Side-chain changes in a nanobody against a COX assembly protein

A helical phenylalanine, ringed by residues from all three CDR loops of the starting nanobody, was the landmark of this site. It belonged to the target, the COX assembly mitochondrial protein from Saccharomycetales. All structures and outcomes described here were predicted by computer, and none was measured in an experiment.

Target sequence: MSYRKEYDGVDLPTNPNMPVWVLTPKEEQVIFERWRAKTFARCDSLIKAYVECSNSYENPIDAMKKCEEANQRSLGCVAKYQTMEYLDQERDILIAEKKVKQKAYREKLKQAQAAKEV

Starting binder: EVKLVESGGGLVQPGGSLRLSCAASGFISGLDISGWYRQTPGKQRDLVADIFLGGITNYGDSVKGRFTISRDNTKNTVYLQMNSLKPEDTAVYYCARYLYLSGRRITYWGQGTQVTVSS

A model of the two together, with the target as the first chain:
């Protein structure tokens, strides 16, 4: 499963009369996936440093012991961004996307109805 | 270099319980997102449950209330407690661990363990 596919594949609301803030389970998953991905992106350099440290040791126990500081820095960074504030930002972004899609849908309906009555 | 070892699968009656375990070795100690996926023949792998840092969990709709994911970072092990099993839960269950690095999702998979629910 690709992160990019899920970003591109957000389904339209099933009922255009539903308020945009009423989210489906699929939309909640998109918000969580985006939140997780952005959290990692904000911490990318620290995570990269930990991964490089860990990969320099053949013995996993040595890697855990010798790379503990790099791991703790990565965990601290992720914890800093893994917050409700950042999750709410992703919710707002998705709701904004839904508003645009809903407006476009309503414009198409309006044009289709106008064409029928002329 | 990351190795995932699943255990706990098997044959069980409807209504029964199983506990799956997934132990990891390698560079990851609590940083990754850990989860369970399942696959039936002819279908794609579906999310069963995953767990993020701080214990934030996520469940597939068909297993909510019946399955519980948990994580023991001191043992680098993820568990799936499966209760009230139904024939529809029959599948190969895969442990997965993933993170994002440089804009890419990097995923490690286990070999899978068969769960069969039948009378």
């Amino acid at each position: 499963m690709s992160y990019r596919k899920e970003y591109d594949g957000v389904d339209l609301p099933t009922n255009p009369n539903m308020p945009v803030w009423v989210l489906t389970p699929k939309e909640e998953q998109v918000i969580f996936e985006r939140w997780r991905a952005k959290t990692f992106a904000r911490c990318d350099s620290l995570i990269k440093a930990y991964v490089e440290c860990s990969n320099s040791y053949e013995n996993p126990i040595d890697a855990m012991k010798k790379c503990e500081e790099a791991n703790q820095r990565s965990l601290g960074c992720v914890a800093k961004y893994q917050t409700m504030e950042y999750l709410d930002q992703e919710r707002d972004i998705l709701i904004a996307e839904k508003k645009v899609k809903q407006k476009a849908y309503r414009e198409k309906l309006k044009q289709a109805q106008a064409a029928k009555e002329v | 270099e990351v190795k995932l070892v699943e255990s706990g699968g098997g044959l069980v009656q409807p209504g029964g319980s199983l506990r799956l375990s997934c132990a990891a070795s390698g560079f990851i100690s609590g940083l990754d997102i850990s989860g369970w996926y399942r696959q039936t023949p002819g279908k794609q792998r579906d999310l069963v449950a995953d767990i993020f840092l701080g214990g934030i969990t996520n469940y597939g709709d068909s297993v909510k209330g019946r399955f519980t994911i948990s994580r023991d970072n001191t043992k680098n092990t993820v568990y799936l407690q499966m209760n009230s099993l139904k024939p529809e839960d029959t599948a190969v269950y895969y442990c997965a661990r993933y993170l994002y690095l440089s804009g890419r999702r990097i995923t490690y998979w286990g070999q899978g363990t068969q769960v069969t629910v039948s009378s």

Numbering ran sequentially along each chain, without an antibody scheme. The phenylalanine was target Phe40, and one helical turn away, target Arg36 formed a salt bridge with binder Asp50. Each variant of the binder was made from, and compared with, the reference, meaning the best design so far.

1. L101H changed a CDR3 leucine that rested against target Ile47 and Lys48. The variant ranked far worse and could not be placed reliably on the target. Histidine was probably too polar for a surface formed by isoleucine and the hydrocarbon stem of lysine.

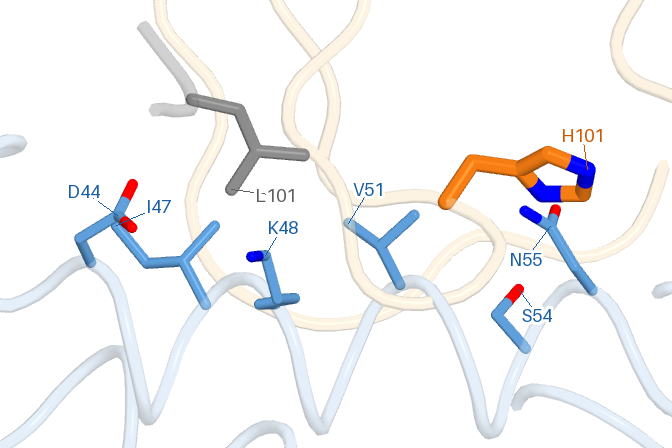
L101H laid onto the reference pose, with the old side chain gray, the new one orange, and target residues, including Ile47 and Lys48, blue. Dashes in these pictures mark polar contacts in a single prediction; a bond that most other predictions lack is treated as absent in the text.

2. L53T, Y100F and S102H came together. On the target, the CDR2 leucine had touched Leu75, Val78 and Gln82, the CDR3 tyrosine had met Tyr3, Ala37 and Phe40 and hydrogen-bonded to Glu33, and the serine's backbone had bonded to Asp44. The set was predicted to be very harmful. No dependable pose emerged, and the blame could not be divided.

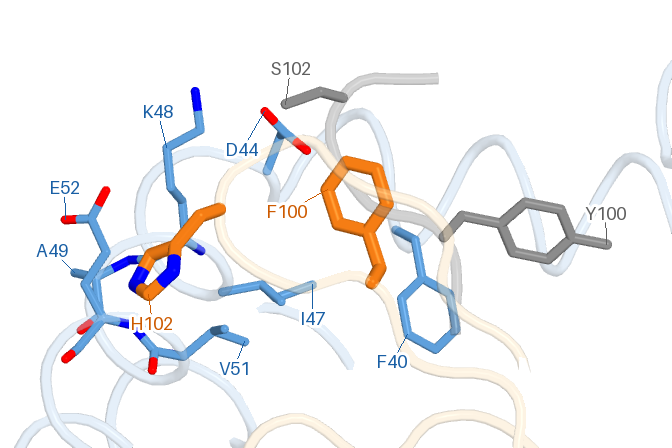
Y100F and S102H overlaid on the reference pose, near target Phe40, Asp44 and Lys48.

3. L101I swapped the leucine beside target Ile47 and Lys48 for its isomer. It ranked worse, with an uncertain pose. Isoleucine is also hydrophobic but branches closer to the backbone, so shape seemed to matter here as well as polarity.

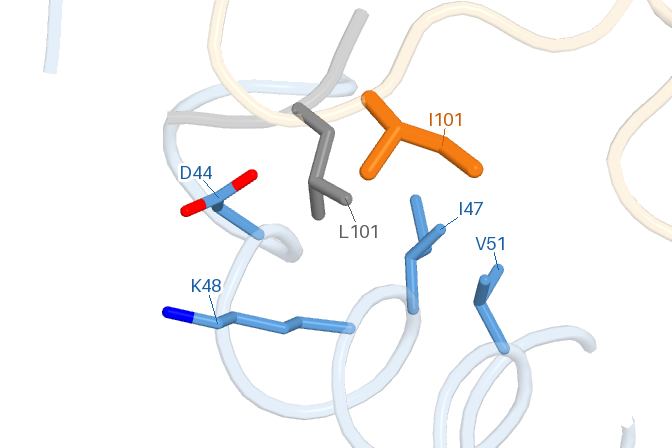
L101I beside target Ile47, Lys48 and Val51.

4. D32L replaced a CDR1 aspartate that had no lasting contact with the target. This variant ranked far better and became the reference. The leucine made no lasting contact either, but binder Leu31 now reached target Val78, and binder Tyr98 leaned against target Arg36. The effect was presumably indirect, perhaps a settling of the loop once the charge was gone.

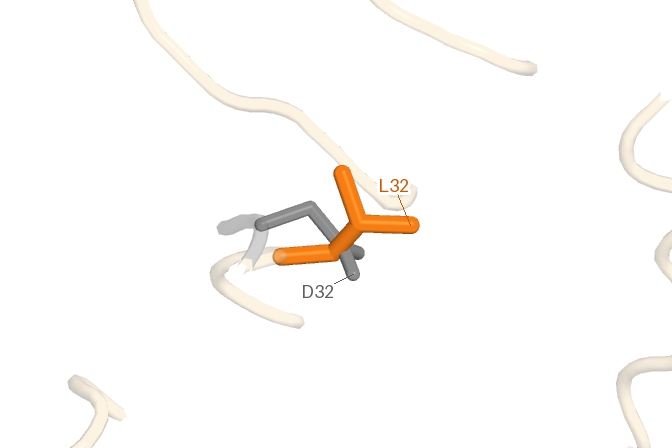
D32L, with no target residue near enough to be drawn.

5. F27Q put an amide in place of a CDR1 ring lying against target Tyr50 and Ser54. The ranking hardly moved, and the reference stayed. Glutamine hydrogen-bonded to the target backbone at Ser54 and Tyr57 and touched Pro60 and Ala63, while binder Leu31 lost target Ile47 and Val78. Gains and losses may have cancelled.

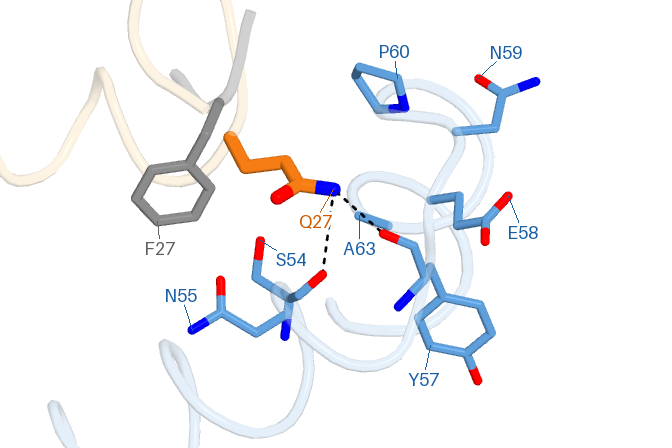
F27Q among target Ser54, Tyr57, Pro60 and Ala63.

6. I56F enlarged a CDR2 residue that touched target Trp35, Thr83 and Met84. Predicted to be harmless but no help, it was not kept. The ring met target Trp35 and Gln82, and the two contacts gained with D32L disappeared. Either hydrophobic side chain apparently fitted.

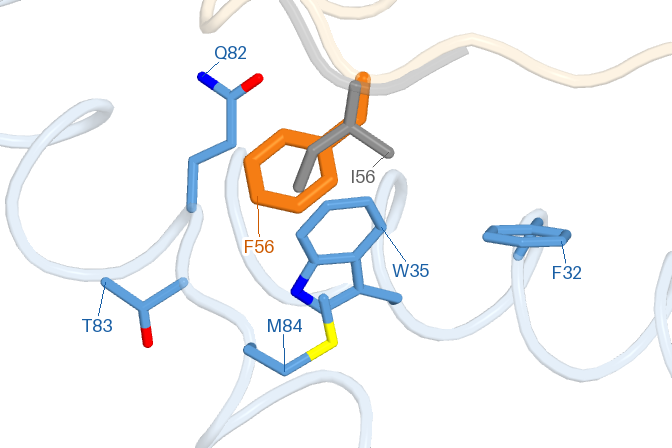
I56F near target Trp35, Gln82 and Met84.

7. L31W, Y100N and L101F were combined. Binder Leu31, in CDR1, had nestled among target Ile47, Tyr50, Ser74, Leu75 and Val78, while the two CDR3 residues had lain along the target from Glu33 to Val51. The variant ranked far worse and had no trustworthy pose. Crowding by the larger rings or loss of the tyrosine could have been responsible, but neither was isolated.

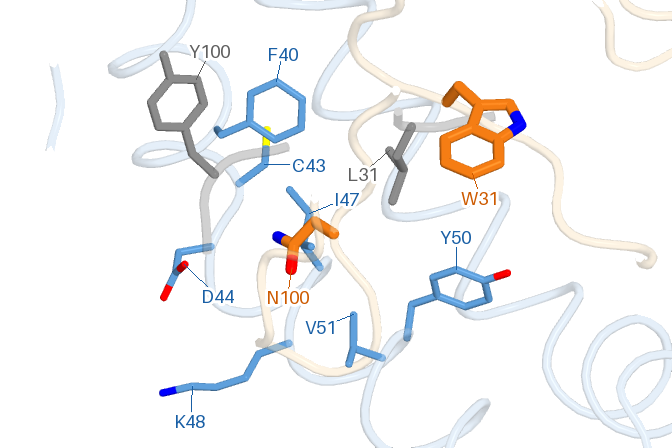
L31W and Y100N superimposed on the reference pose, with target Phe40, Ile47 and Tyr50.

8. F27I made the binder's contact with target Tyr50 and Ser54 aliphatic. It ranked about level with the reference, which was retained. Isoleucine kept both partners, added a backbone hydrogen bond to Tyr50 and reached target Ala63 and Met64. Binder Ile28 also met Tyr50, while binder Leu31 lost target Val78. An aromatic ring seemed dispensable at this position.

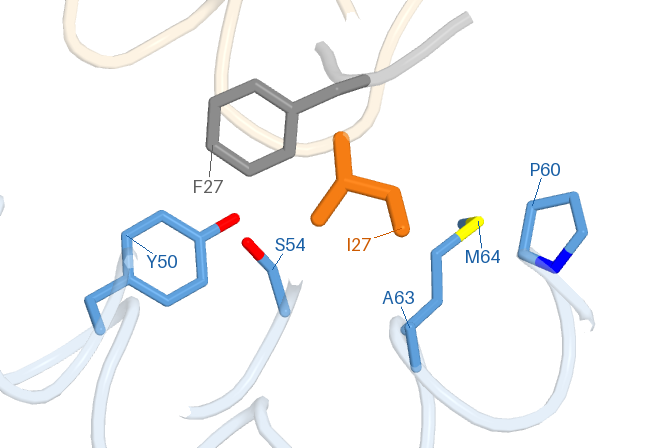
F27I with target Tyr50, Ser54, Ala63 and Met64.

9. N58W, L99P and L101D altered two loops. The CDR2 asparagine had hydrogen-bonded to target Gln29 and touched Phe32, and the CDR3 leucines had covered target Phe40, Ile47, Lys48 and Val51. Together the changes were predicted to be very harmful, leaving no reliable pose. Proline may have distorted CDR3, and aspartate put a charge at a hydrophobic contact, although tryptophan could also have contributed.

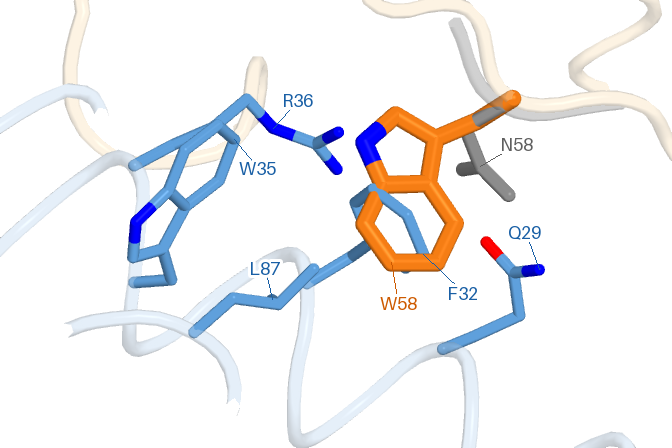
N58W laid onto the reference pose, beside target Gln29, Phe32 and Trp35.

10. S29Y, L53Q and T107L changed one residue in each CDR. The serine had touched target Tyr50, the leucine target Val78 and Gln82, and the threonine nothing consistently. The variant ranked about the same and was set aside. Tyrosine only grazed target Tyr50 and Asn71, glutamine lay against target Leu75, and the new leucine stayed clear. Binder Phe52 picked up target Val78, possibly compensating for lost packing.

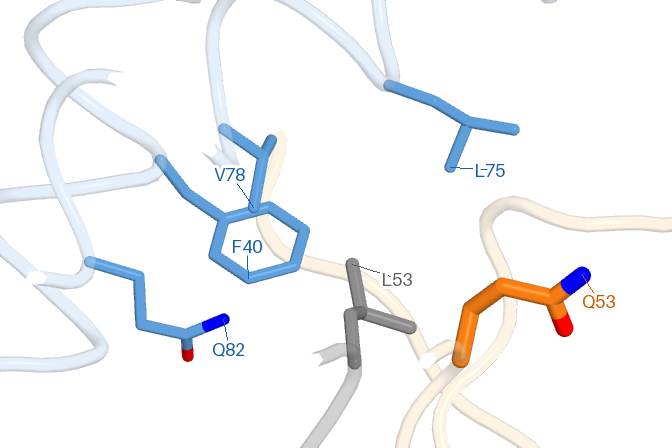
L53Q near target Phe40, Leu75, Val78 and Gln82.

11. R105Y removed a CDR3 arginine that merely brushed target Met1 and Glu33. The change was predicted to be harmful. The new tyrosine hydrogen-bonded to Glu33, but binder Tyr100 lost its own bond to that glutamate, and some packing against target Arg36 and Met84 vanished. One bond apparently just displaced another, and the positive charge may have been useful near the acid.

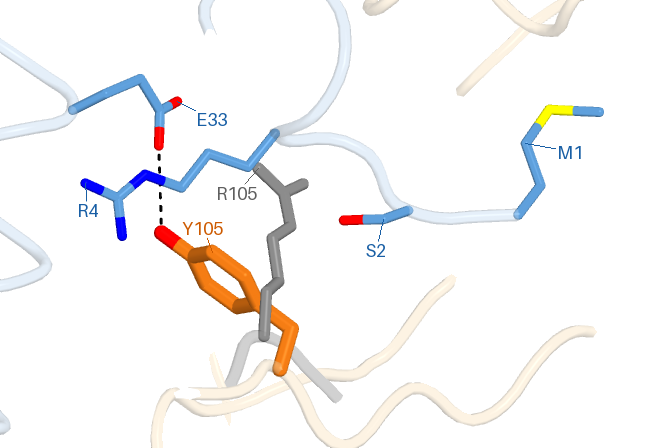
R105Y with target Met1, Arg4 and Glu33.

12. I56F, N58F and S102G were made together. The isoleucine had touched target Trp35, Thr83 and Met84, the asparagine target Gln29 and Phe32, and the serine had bonded to target Asp44 through both backbone and side chain. Ranking better, this variant became the reference. Binder Phe56 met target Trp35 and Gln82, binder Phe58 spread over target Glu28, Gln29 and Phe32, and glycine kept the backbone bond. Framework Leu47 reached target Gln29, though binder Tyr100 lost its bond to target Glu33. Broader packing was a plausible cause, but this variant alone could not credit any one change.

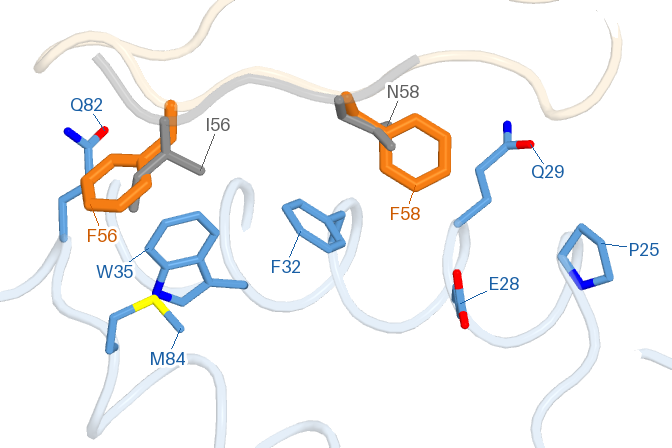
I56F and N58F alongside target Glu28, Gln29, Phe32, Trp35 and Gln82.

13. G102S restored serine where the glycine backbone bonded to target Asp44. It was predicted to be neutral, so glycine remained. Serine made the same backbone bond, which suggested that its side chain mattered little and that the preceding gain had come from CDR2.

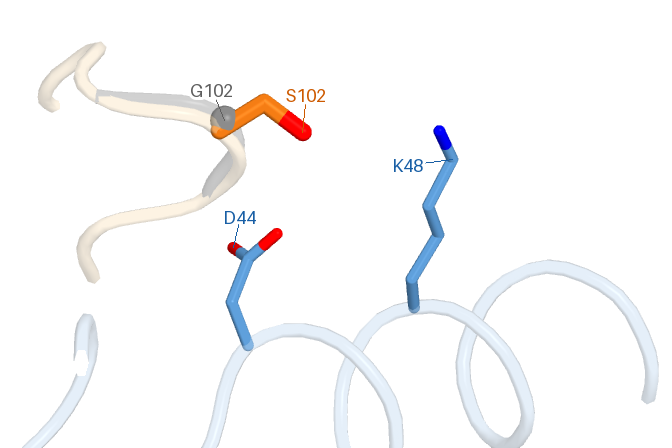
G102S beside target Asp44 and Lys48.

14. F58M exchanged the ring covering target Glu28, Gln29 and Phe32 for a flexible chain. The result ranked worse. Methionine retained Gln29 and Phe32 but lost Glu28, so the flat, rigid phenylalanine probably covered this helix face more fully.

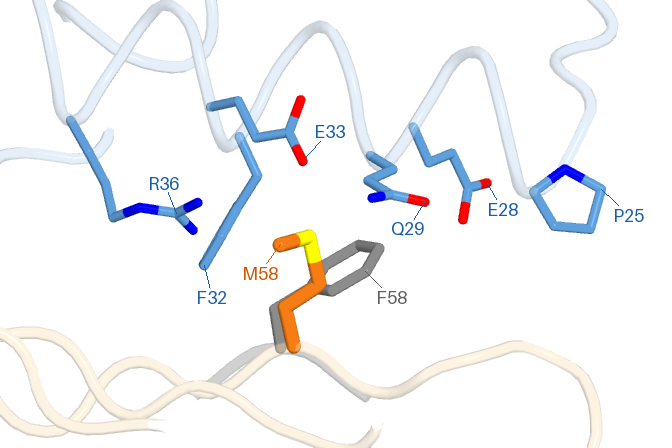
F58M with target Glu28, Gln29 and Phe32.

15. I28F enlarged a CDR1 residue that lacked a consistent target partner. The ranking was essentially unchanged, and the reference stood. The ring lay against target Tyr50, Val51 and Ser54, and the contacts did not explain why this brought no benefit.

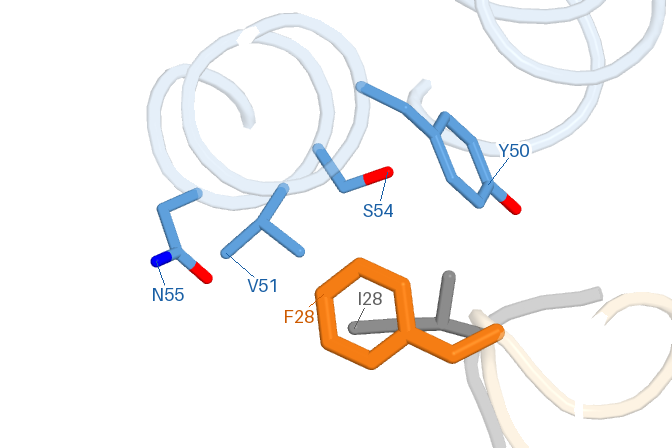
I28F near target Tyr50, Val51 and Ser54.

16. F27Q was repeated in the current reference, where binder Phe27 had no persistent target contact. This time it ranked better and was carried forward. Glutamine again bonded to the target backbone at Ser54 and Tyr57 and touched Pro60 and Ala63, while binder Tyr98 lost a hydrogen bond to target Arg36. Unlike in variant 5, the new bonds cost no packing by binder Phe27 or Leu31, which may explain the different outcome.

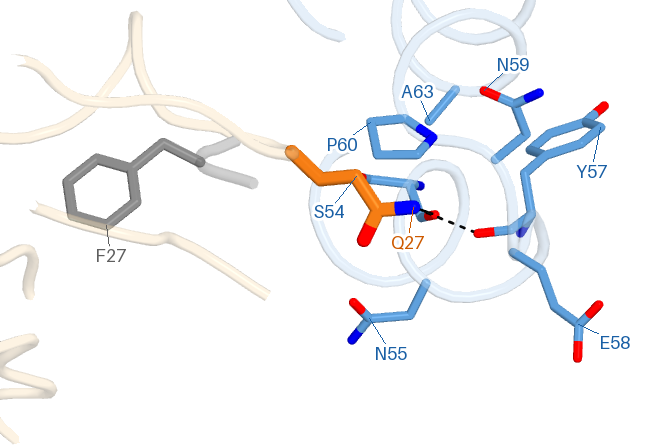
F27Q beside target Ser54, Tyr57, Pro60 and Ala63.

The best design overall carried F27Q, D32L, I56F, N58F and S102G. It ranked far better than the start, and its interface was predicted with confidence.

Final binder: EVKLVESGGGLVQPGGSLRLSCAASGQISGLLISGWYRQTPGKQRDLVADIFLGGFTFYGDSVKGRFTISRDNTKNTVYLQMNSLKPEDTAVYYCARYLYLGGRRITYWGQGTQVTVSS

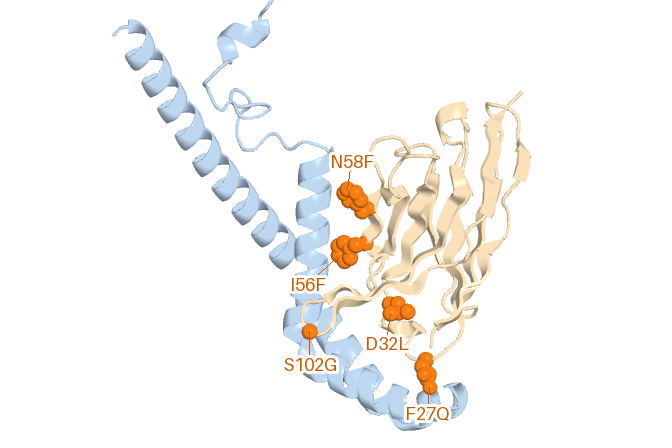
The whole final complex, with the target pale blue, the binder pale orange, and side chains that differ from the start as orange spheres.

The predictions favored a binder that laid hydrophobic side chains along the target's helices. Binder Ile33, Phe52, Leu53, Leu99 and Tyr100 surrounded target Phe40, beside the salt bridge from binder Asp50 to target Arg36, and binder Leu31 and Leu101 shared target Ile47. Of these positions only 101 was changed alone, and leucine there outranked both histidine and isoleucine.

Around that core, they favored leucine over aspartate at binder position 32, despite its lack of direct contact, and phenylalanine at 58 against target Phe32. Glutamine at binder position 27 offered hydrogen bonds to the target backbone, but helped only in the later background. Position 56 accepted isoleucine or phenylalanine, as did 28, and 102 accepted serine or glycine. The changes to avoid, on these predictions, were replacing binder Leu101, altering several CDR3 contact residues at once, and trading binder Arg105 for tyrosine or Phe58 for methionine.